Engineer: The target is an acyl-CoA thioesterase from Alphaproteobacteria: MLTNTRVIRVQWGDCDPAGIVFYPRYFEWFDACSILLFEKATGMTKIRMLEKYHGAGLALLEARATFKVASQYGDDIEIETRVSEFRRSSFFMHHRVMKGDVLALEGFETRVWTTRDANDNNRMRSAPIPPEVRAGFDRA

The starting nanobody, numbered sequentially along its chain, is: EVQLVESGGGLVQAGGSLGLSCSASGLTETIKYMGWYRQAPGKQREFVARINDSGRPNYADTVKGRFTISRDNAKNTVYLQMNSLKPEDTAVYYCSSIFESQLSYWGQGTLVTVSS

Predicted starting complex, target first:
């Protein structure tokens, strides 16, 4: 199953007054990581995906995280992202945040493939994941 | 297509040294990080070392002081000099790259065996 790994050096602006990563930053990073994984799978940018798939979105239905080890200014963290399960229209993202060999945090997202309604350009609808998009995840 | 090719693996006696290299090809963008991970039989892949495009290295605690990572940006090649090798260093060593787009790629791996 396709994965992507992103390295983030924790900056001053990522931290709260206690000197550890302000927790919403992780969700911001997970969102970017999920987009990057789909870009890797399709070989196209998010903007090109929007054009090709008529406003296709990776709409978020649920996001949660399990916090194990705090990260601080100057830490290098790795975020490994994968799709843990595909359904017809929905899919589940799994993010592993590593500090060296230590699992610092796990992120989980439930997302659904959406596209613009054929008869109402202001409406988004869930839709089946295109077969060619789904096939992009079968690469090593 | 991005390809990473490791070389330099082999058999070495404990206390010895070995140099690994990895060349990247098929590039359409700048490589931000290059690095090394390793996987011993029956164990999870673990971080060894990483170096950014400015030459700033990071090491796993288990290899600090023994291993040195360096890179040649003009050749898109990363090196790992491994000194004072121990049997516990026996593993398949994988090259990795992370591009400025934050996409990551892996090599096929090269086997390092450290005999006592």
């Amino acid at each position: 199953m396709l994965t992507n790994t992103r390295v983030i050096r924790v900056q001053w602006g990522d931290c709260d007054p206690a000197g550890i990563v302000f927790y919403p930053r992780y969700f911001e990073w997970f969102d970017a990581c999920s987009i990057l994984l789909f870009e890797k799978a399709t070989g196209m940018t998010k903007i090109r995906m929007l054009e090709k798939y008529h406003g296709a979105g990776l709409a978020l239905l649920e996001a949660r995280a399990t916090f194990k080890v705090a990260s601080q200014y100057g830490d290098d963290i790795e975020i490994e992202t994968r799709v843990s399960e595909f359904r017809r229209s929905s899919f589940f993202m799994h993010h592993r945040v590593m500090k060296g060999d230590v699992l610092a945090l796990e992120g989980f997202e439930t997302r659904v493939w959406t596209t613009r309604d054929a008869n109402d350009n202001n409406r988004m609808r869930s839709a089946p994941i295109p077969p060619e998009v789904r096939a992009g995840f079968d690469r090593a | 297509e991005v390809q990473l090719v490791e070389s330099g693996g082999g058999l070495v006696q404990a206390g010895g040294s070995l140099g690994l290299s990895c060349s990247a090809s098929g590039l359409t963008e700048t490589i931000k990080y290059m690095g090394w991970y390793r996987q011993a039989p029956g164990k999870q892949r673990e971080f060894v070392a990483r170096i950014n495009d400015s030459g700033r290295p990071n090491y796993a605690d288990t290899v600090k002081g023994r291993f040195t990572i360096s890179r040649d940006n003009a050749k898109n090649t990363v090196y790992l000099q491994m000194n004072s090798l121990k049997p516990e260093d026996t593993a398949v060593y994988y090259c990795s790259s992370i591009f400025e787009s934050q996409l990551s790629y892996w090599g096929q791996g090269t086997l390092v065996t450290v005999s006592s």

Analyst: All structures and binding outcomes here are computed predictions, not measurements.

Engineer: The first round makes Q102S and S104R in the binder's CDR3. Is that bad news for binding?

Analyst: Yes, predicted binding suffers badly. In the parent sequence, Gln102 hydrogen-bonds to the target's Asn4 and Arg6, and Ser104 to its Asn4, Thr5 and Lys40. The variant has no reliable pose. Arginine may crowd that network, but either replacement could be responsible.

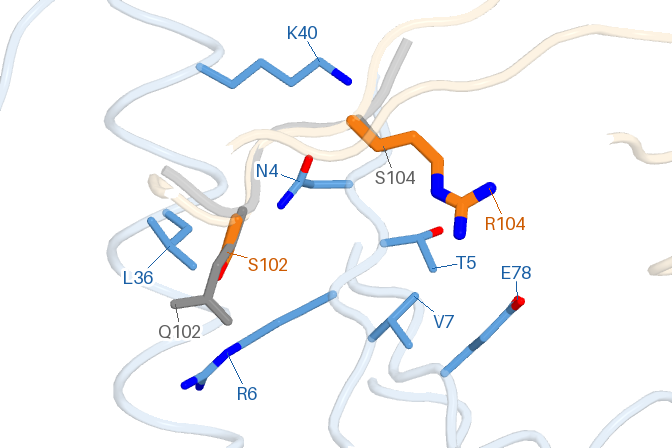
Q102S and S104R near target Asn4, Thr5, Arg6 and Lys40, with old side chains gray, new ones orange and target residues blue. These views use one predicted model apiece and draw its polar contacts as dashes; the text counts only contacts that most of the models share.

Engineer: With T30S in CDR1 and P57T in CDR2, does the variant retain less affinity than the parent sequence?

Analyst: No, it is predicted to hold more, and both replacements carry forward. Neither position steadily touches the target before or after, so contacts don't explain the gain.

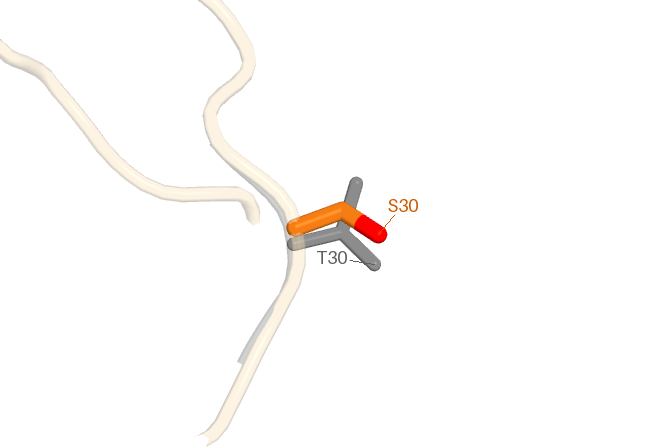
T30S, with no target residue near enough to draw.

Engineer: Which way does affinity move with R50S in CDR2 and S104G in CDR3?

Analyst: Sharply downward in the prediction, with no dependable pose. Binder Arg50 normally rests against target Val7 and forms a salt bridge with Glu78. Serine lacks that reach and charge, and glycine may also loosen CDR3.

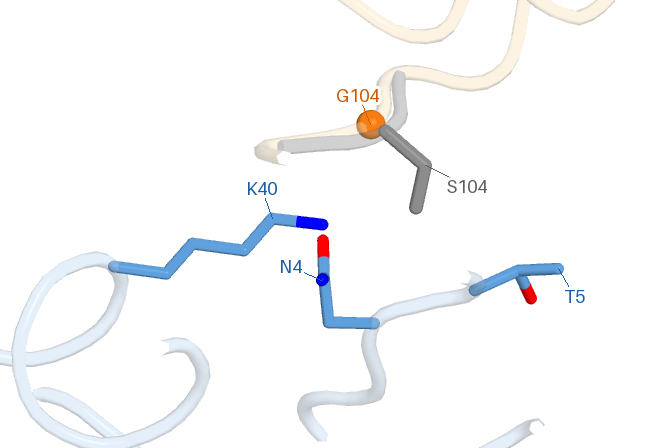
S104G overlaid on the parent pose, beside target Asn4, Thr5 and Lys40.

Engineer: Does Q102N in CDR3 leave binding intact?

Analyst: Yes, it improves predicted binding and joins the parent sequence. Asn102 keeps the backbone hydrogen bond to target Asn4 and still lies against Arg6, but gives up the Arg6 hydrogen bond and the Leu36 contact. The shorter amide may fit more comfortably, though the contacts show no obvious gain.

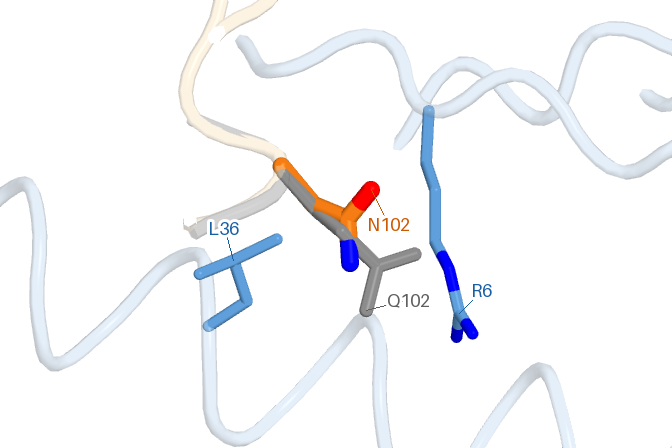
Q102N beside target Arg6 and Leu36.

Engineer: What happens to binding with F99L and S104N, both in CDR3?

Analyst: It is expected to go up, and both are kept. Position 99 has no lasting target contact either way. Asn104 preserves the backbone bonding with target Asn4, Thr5 and Lys40, while trading a side-chain hydrogen bond to Asn4 for one to Lys40. That trade may help, but its effect can't be separated from F99L.

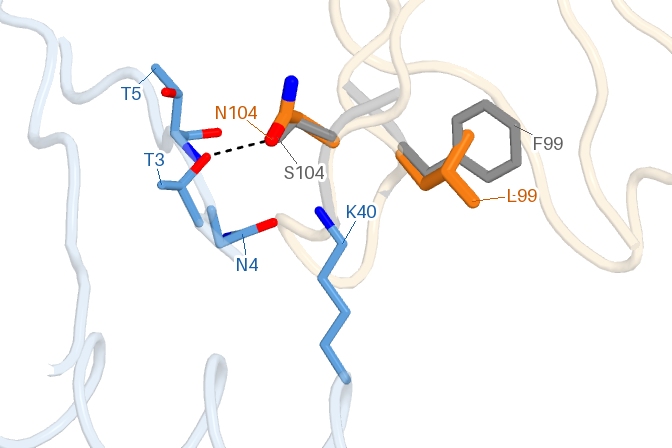
S104N and F99L, with target Thr3, Asn4, Thr5 and Lys40.

Engineer: Is N58Y in CDR2, together with the reversal N104S, bad news for binding?

Analyst: Yes, modelled binding suffers. Tyr58 only grazes target Asp76, where asparagine makes a hydrogen bond, and Asp76's salt bridge passes from binder Arg56 to Arg50. Ser104 returns its side-chain bond from target Lys40 to Asn4. Either rearrangement could account for the drop.

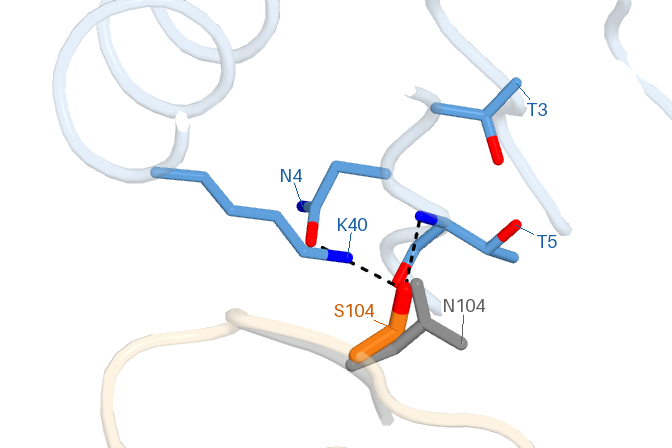
N104S beside target Thr3, Asn4, Thr5 and Lys40.

Engineer: Does a variant with R50E in CDR2 and S101E in CDR3 retain less affinity?

Analyst: Yes, far less by prediction, and it can't be placed with confidence. Glu50 puts a negative charge where arginine pairs with target Glu78, so repulsion is plausible. Binder Ser101 only brushes target Leu36, though a charge there could also cost something.

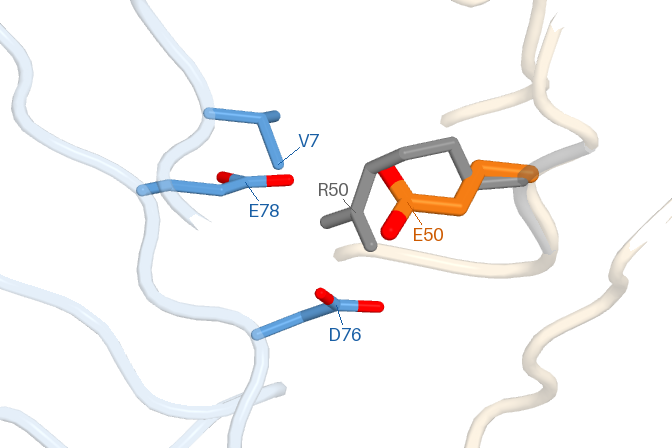
R50E overlaid on the parent pose, near target Val7, Asp76 and Glu78.

Engineer: Where does affinity go with R56F in CDR2 and N104H in CDR3?

Analyst: Steeply downward, as computed. Arg56 lies along target Arg9, despite their like charges, and forms a salt bridge with Asp76. Phenylalanine loses the bridge and hardly reaches Arg9. His104 keeps the backbone bonds but drops the side-chain bond to target Lys40, and binder Ile98 comes off target Arg6.

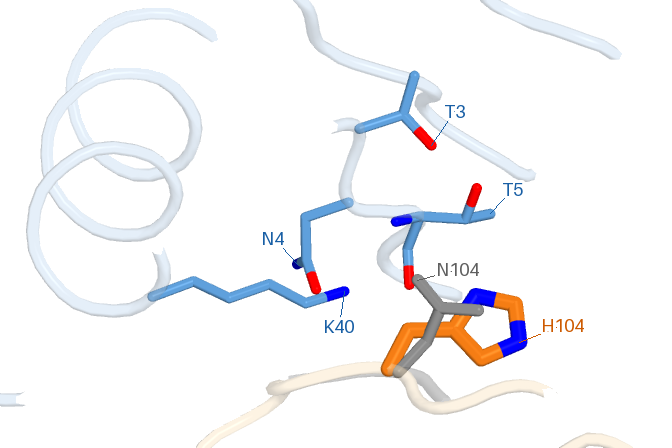
N104H beside target Thr3, Asn4, Thr5 and Lys40.

Engineer: Does L103W in CDR3 leave binding intact?

Analyst: No, it greatly impairs predicted binding. Leu103 nestles against Leu36 and Lys40 on a target helix, whereas tryptophan meets Glu39 and Lys40. The large ring probably fits the hydrophobic spot at Leu36 poorly, and new packing between binder Asn58 and target Asp76 doesn't compensate.

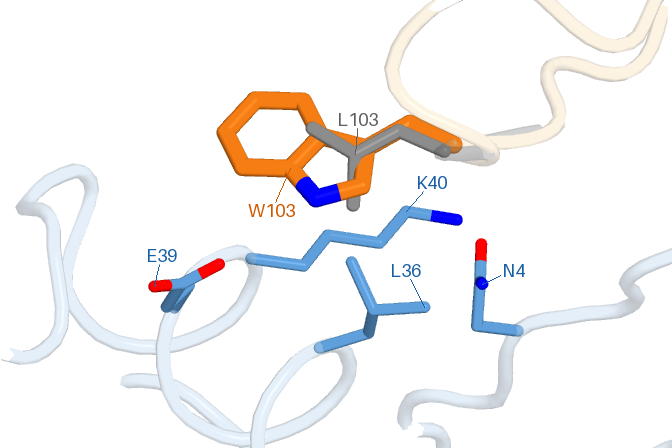
L103W among target Asn4, Leu36, Glu39 and Lys40.

Engineer: What happens to binding with I98G in CDR3?

Analyst: It is expected to fall a long way. Ile98 covers Arg6 and Val7 on a target strand, and glycine has no side chain to do that. The pose shifts, breaking the backbone bonds from binder Phe47 to target Asp101 and from binder Asn102 to target Asn4. The isoleucine appears to seat the wider interface.

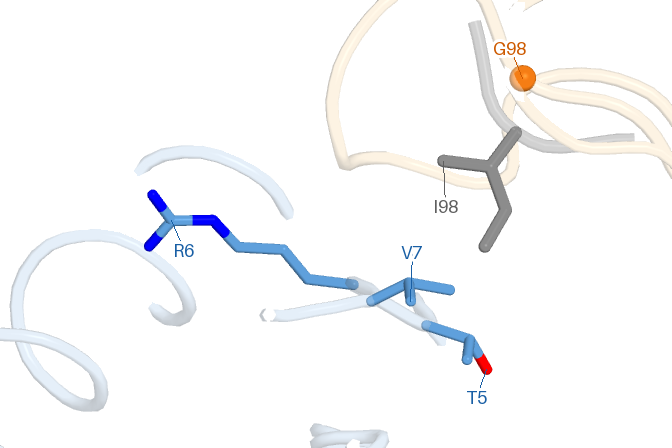
I98G beside target Thr5, Arg6 and Val7.

Engineer: Are Y33R in CDR1 and L103I in CDR3 bad news for binding?

Analyst: Yes, predicted binding suffers heavily. Position 33 exchanges packing against target Val7 for a salt bridge with Glu78, while Ile103 keeps target Lys40 but misses Leu36. In the binder's framework, Tyr37 stops packing against target Glu78, and Phe47 loses its backbone bond to target Asp101.

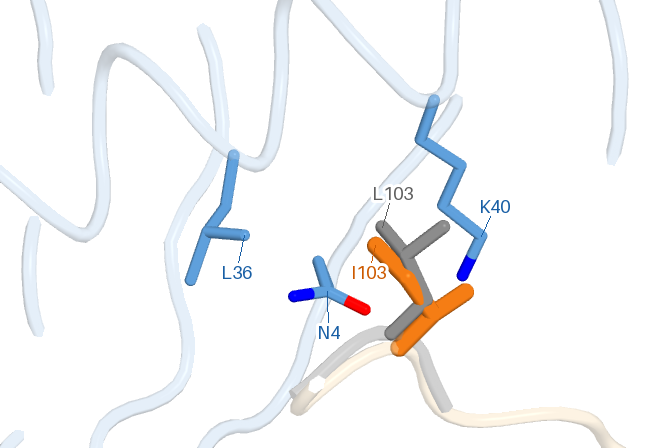
L103I near target Asn4, Leu36 and Lys40.

Engineer: Does Y33R alone retain less affinity than the parent sequence?

Analyst: Yes, much less in the model, even with Leu103 in place. The salt bridge to target Glu78 forms again, and the same framework contacts disappear. Target Val7 gains binder Lys32 but loses both Tyr33 and Arg50. The new charge pair seems a poor trade for the packing it disturbs.

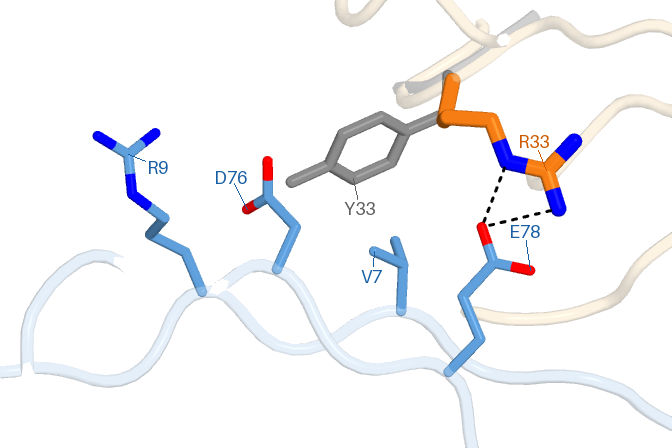
Y33R near target Val7, Arg9, Asp76 and Glu78.

Engineer: Which direction does affinity take with R50K and R56Q in CDR2?

Analyst: Far downward, by prediction. Lys50 still pairs with target Glu78 but leans on Asp76 instead of Val7. Neutral Gln56 can't form the salt bridge to target Asp76, and binder Asn58 loses its hydrogen bond there too. Keeping a positive charge at 50 is apparently not enough to support this patch.

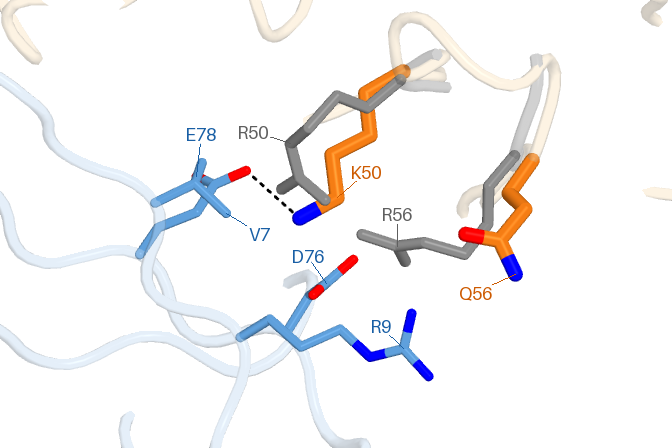
R50K and R56Q near target Val7, Arg9, Asp76 and Glu78.

Engineer: Do Y33F in CDR1 and S101V in CDR3 leave binding intact?

Analyst: No, computed binding is severely impaired, and the contacts don't show why. Phe33 still meets target Val7, Val101 still skims target Leu36, and binder Asn102 even gains contact with Leu36. The missing tyrosine hydroxyl or the branched valine could matter.

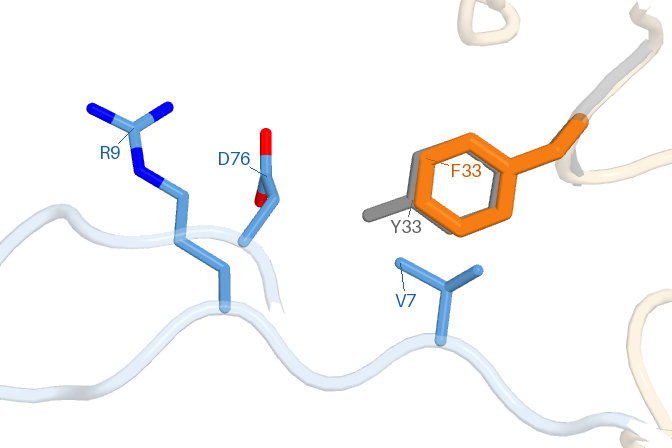
Y33F near target Val7, Arg9 and Asp76.

Engineer: What becomes of binding with N58P in CDR2 and L103D in CDR3?

Analyst: It is predicted to plunge, leaving no trustworthy pose. Proline lacks the amide that bonds to target Asp76 and restricts the backbone, while aspartate brings charge to a position facing hydrophobic target Leu36. Both are plausible causes.

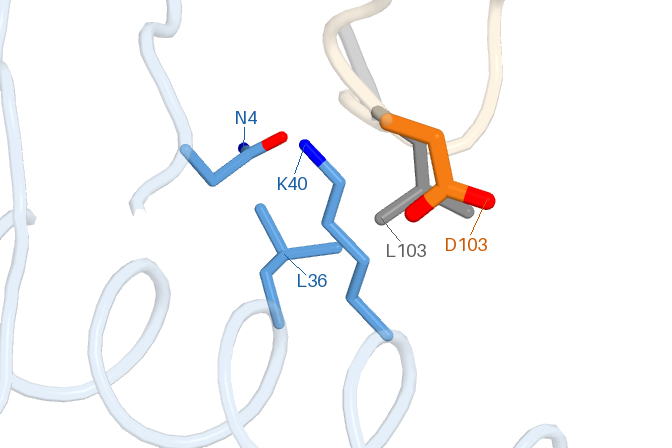
L103D overlaid on the parent pose, near target Asn4, Leu36 and Lys40.

Engineer: Is pairing S101F with N102L in CDR3 bad news for binding?

Analyst: Yes, modelled binding suffers greatly, and no convincing pose emerges. Two small polar residues become larger and hydrophobic near target Arg6 and Leu36. That may upset the loop shape that lets binder Asn102 bond to target Asn4.

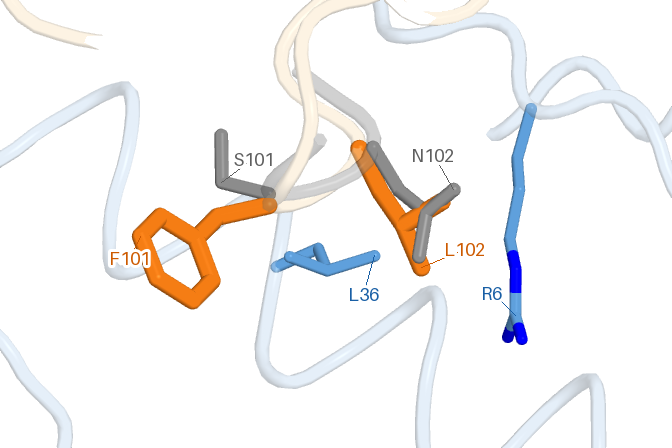
N102L and S101F overlaid on the parent pose, beside target Arg6 and Leu36.

Engineer: With R56N in CDR2 and N104Q in CDR3, does the variant retain less affinity?

Analyst: Yes, it is expected to retain far less. Asn56 no longer engages target Arg9 or Asp76. Gln104 bonds its side chain to target Thr5 instead of Lys40, and binder Ile98 leaves target Arg6. Every round replacing Arg56 fares poorly, which suggests its salt bridge matters, though none changes it alone.

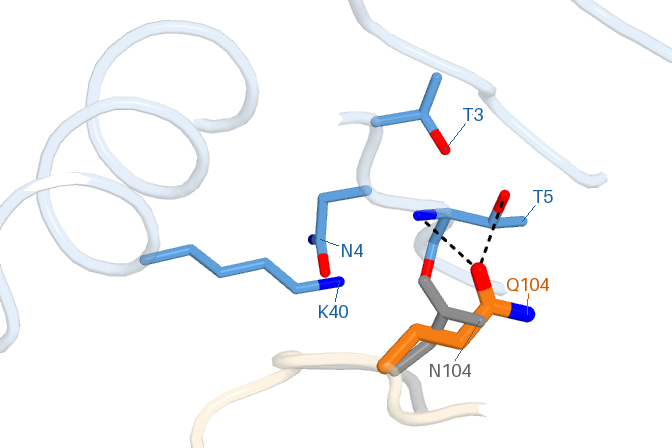
N104Q beside target Thr3, Asn4, Thr5 and Lys40.

Engineer: Which design comes out best overall?

Analyst: The one carrying T30S, P57T, F99L, Q102N and S104N. Its predicted binding is far better than the starting design's, and its interface is modelled with confidence: EVQLVESGGGLVQAGGSLGLSCSASGLTESIKYMGWYRQAPGKQREFVARINDSGRTNYADTVKGRFTISRDNAKNTVYLQMNSLKPEDTAVYYCSSILESNLNYWGQGTLVTVSS

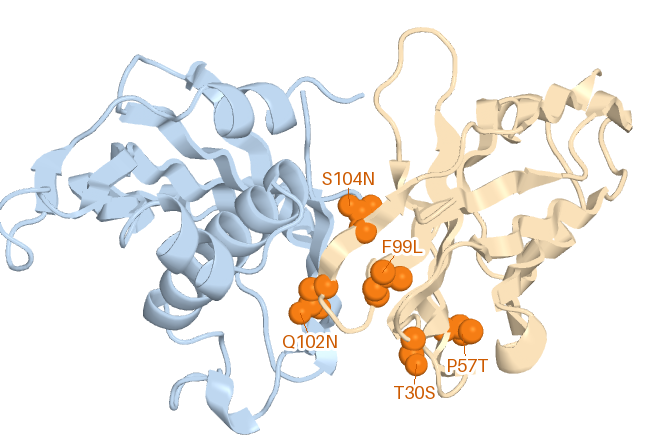
The final complex, with the target pale blue, the binder pale orange and side chains that differ from the start as orange spheres.

Engineer: So what does this target want from a binder?

Analyst: The predictions favor arginines at binder positions 50 and 56, facing the target's acidic Glu78 and Asp76, supported by hydrogen bonds from binder Tyr37 and Asn58. They favor Tyr33 and Ile98 over target Val7, Phe47 against the target's Gly100 and Asp101 loop, and a leucine-sized hydrophobic residue at 103 against target Leu36 and Lys40. Short polar residues suit 102 and 104, whose backbones bond to target Asn4. Asparagine is preferred at 102 and possibly at 104.

They disfavor stripping the side chain from 98, tryptophan at 103 and arginine at 33. From paired replacements only, they also argue against losing either CDR2 arginine, putting charge at 103, or adding bulk at 101 or beyond asparagine at 104.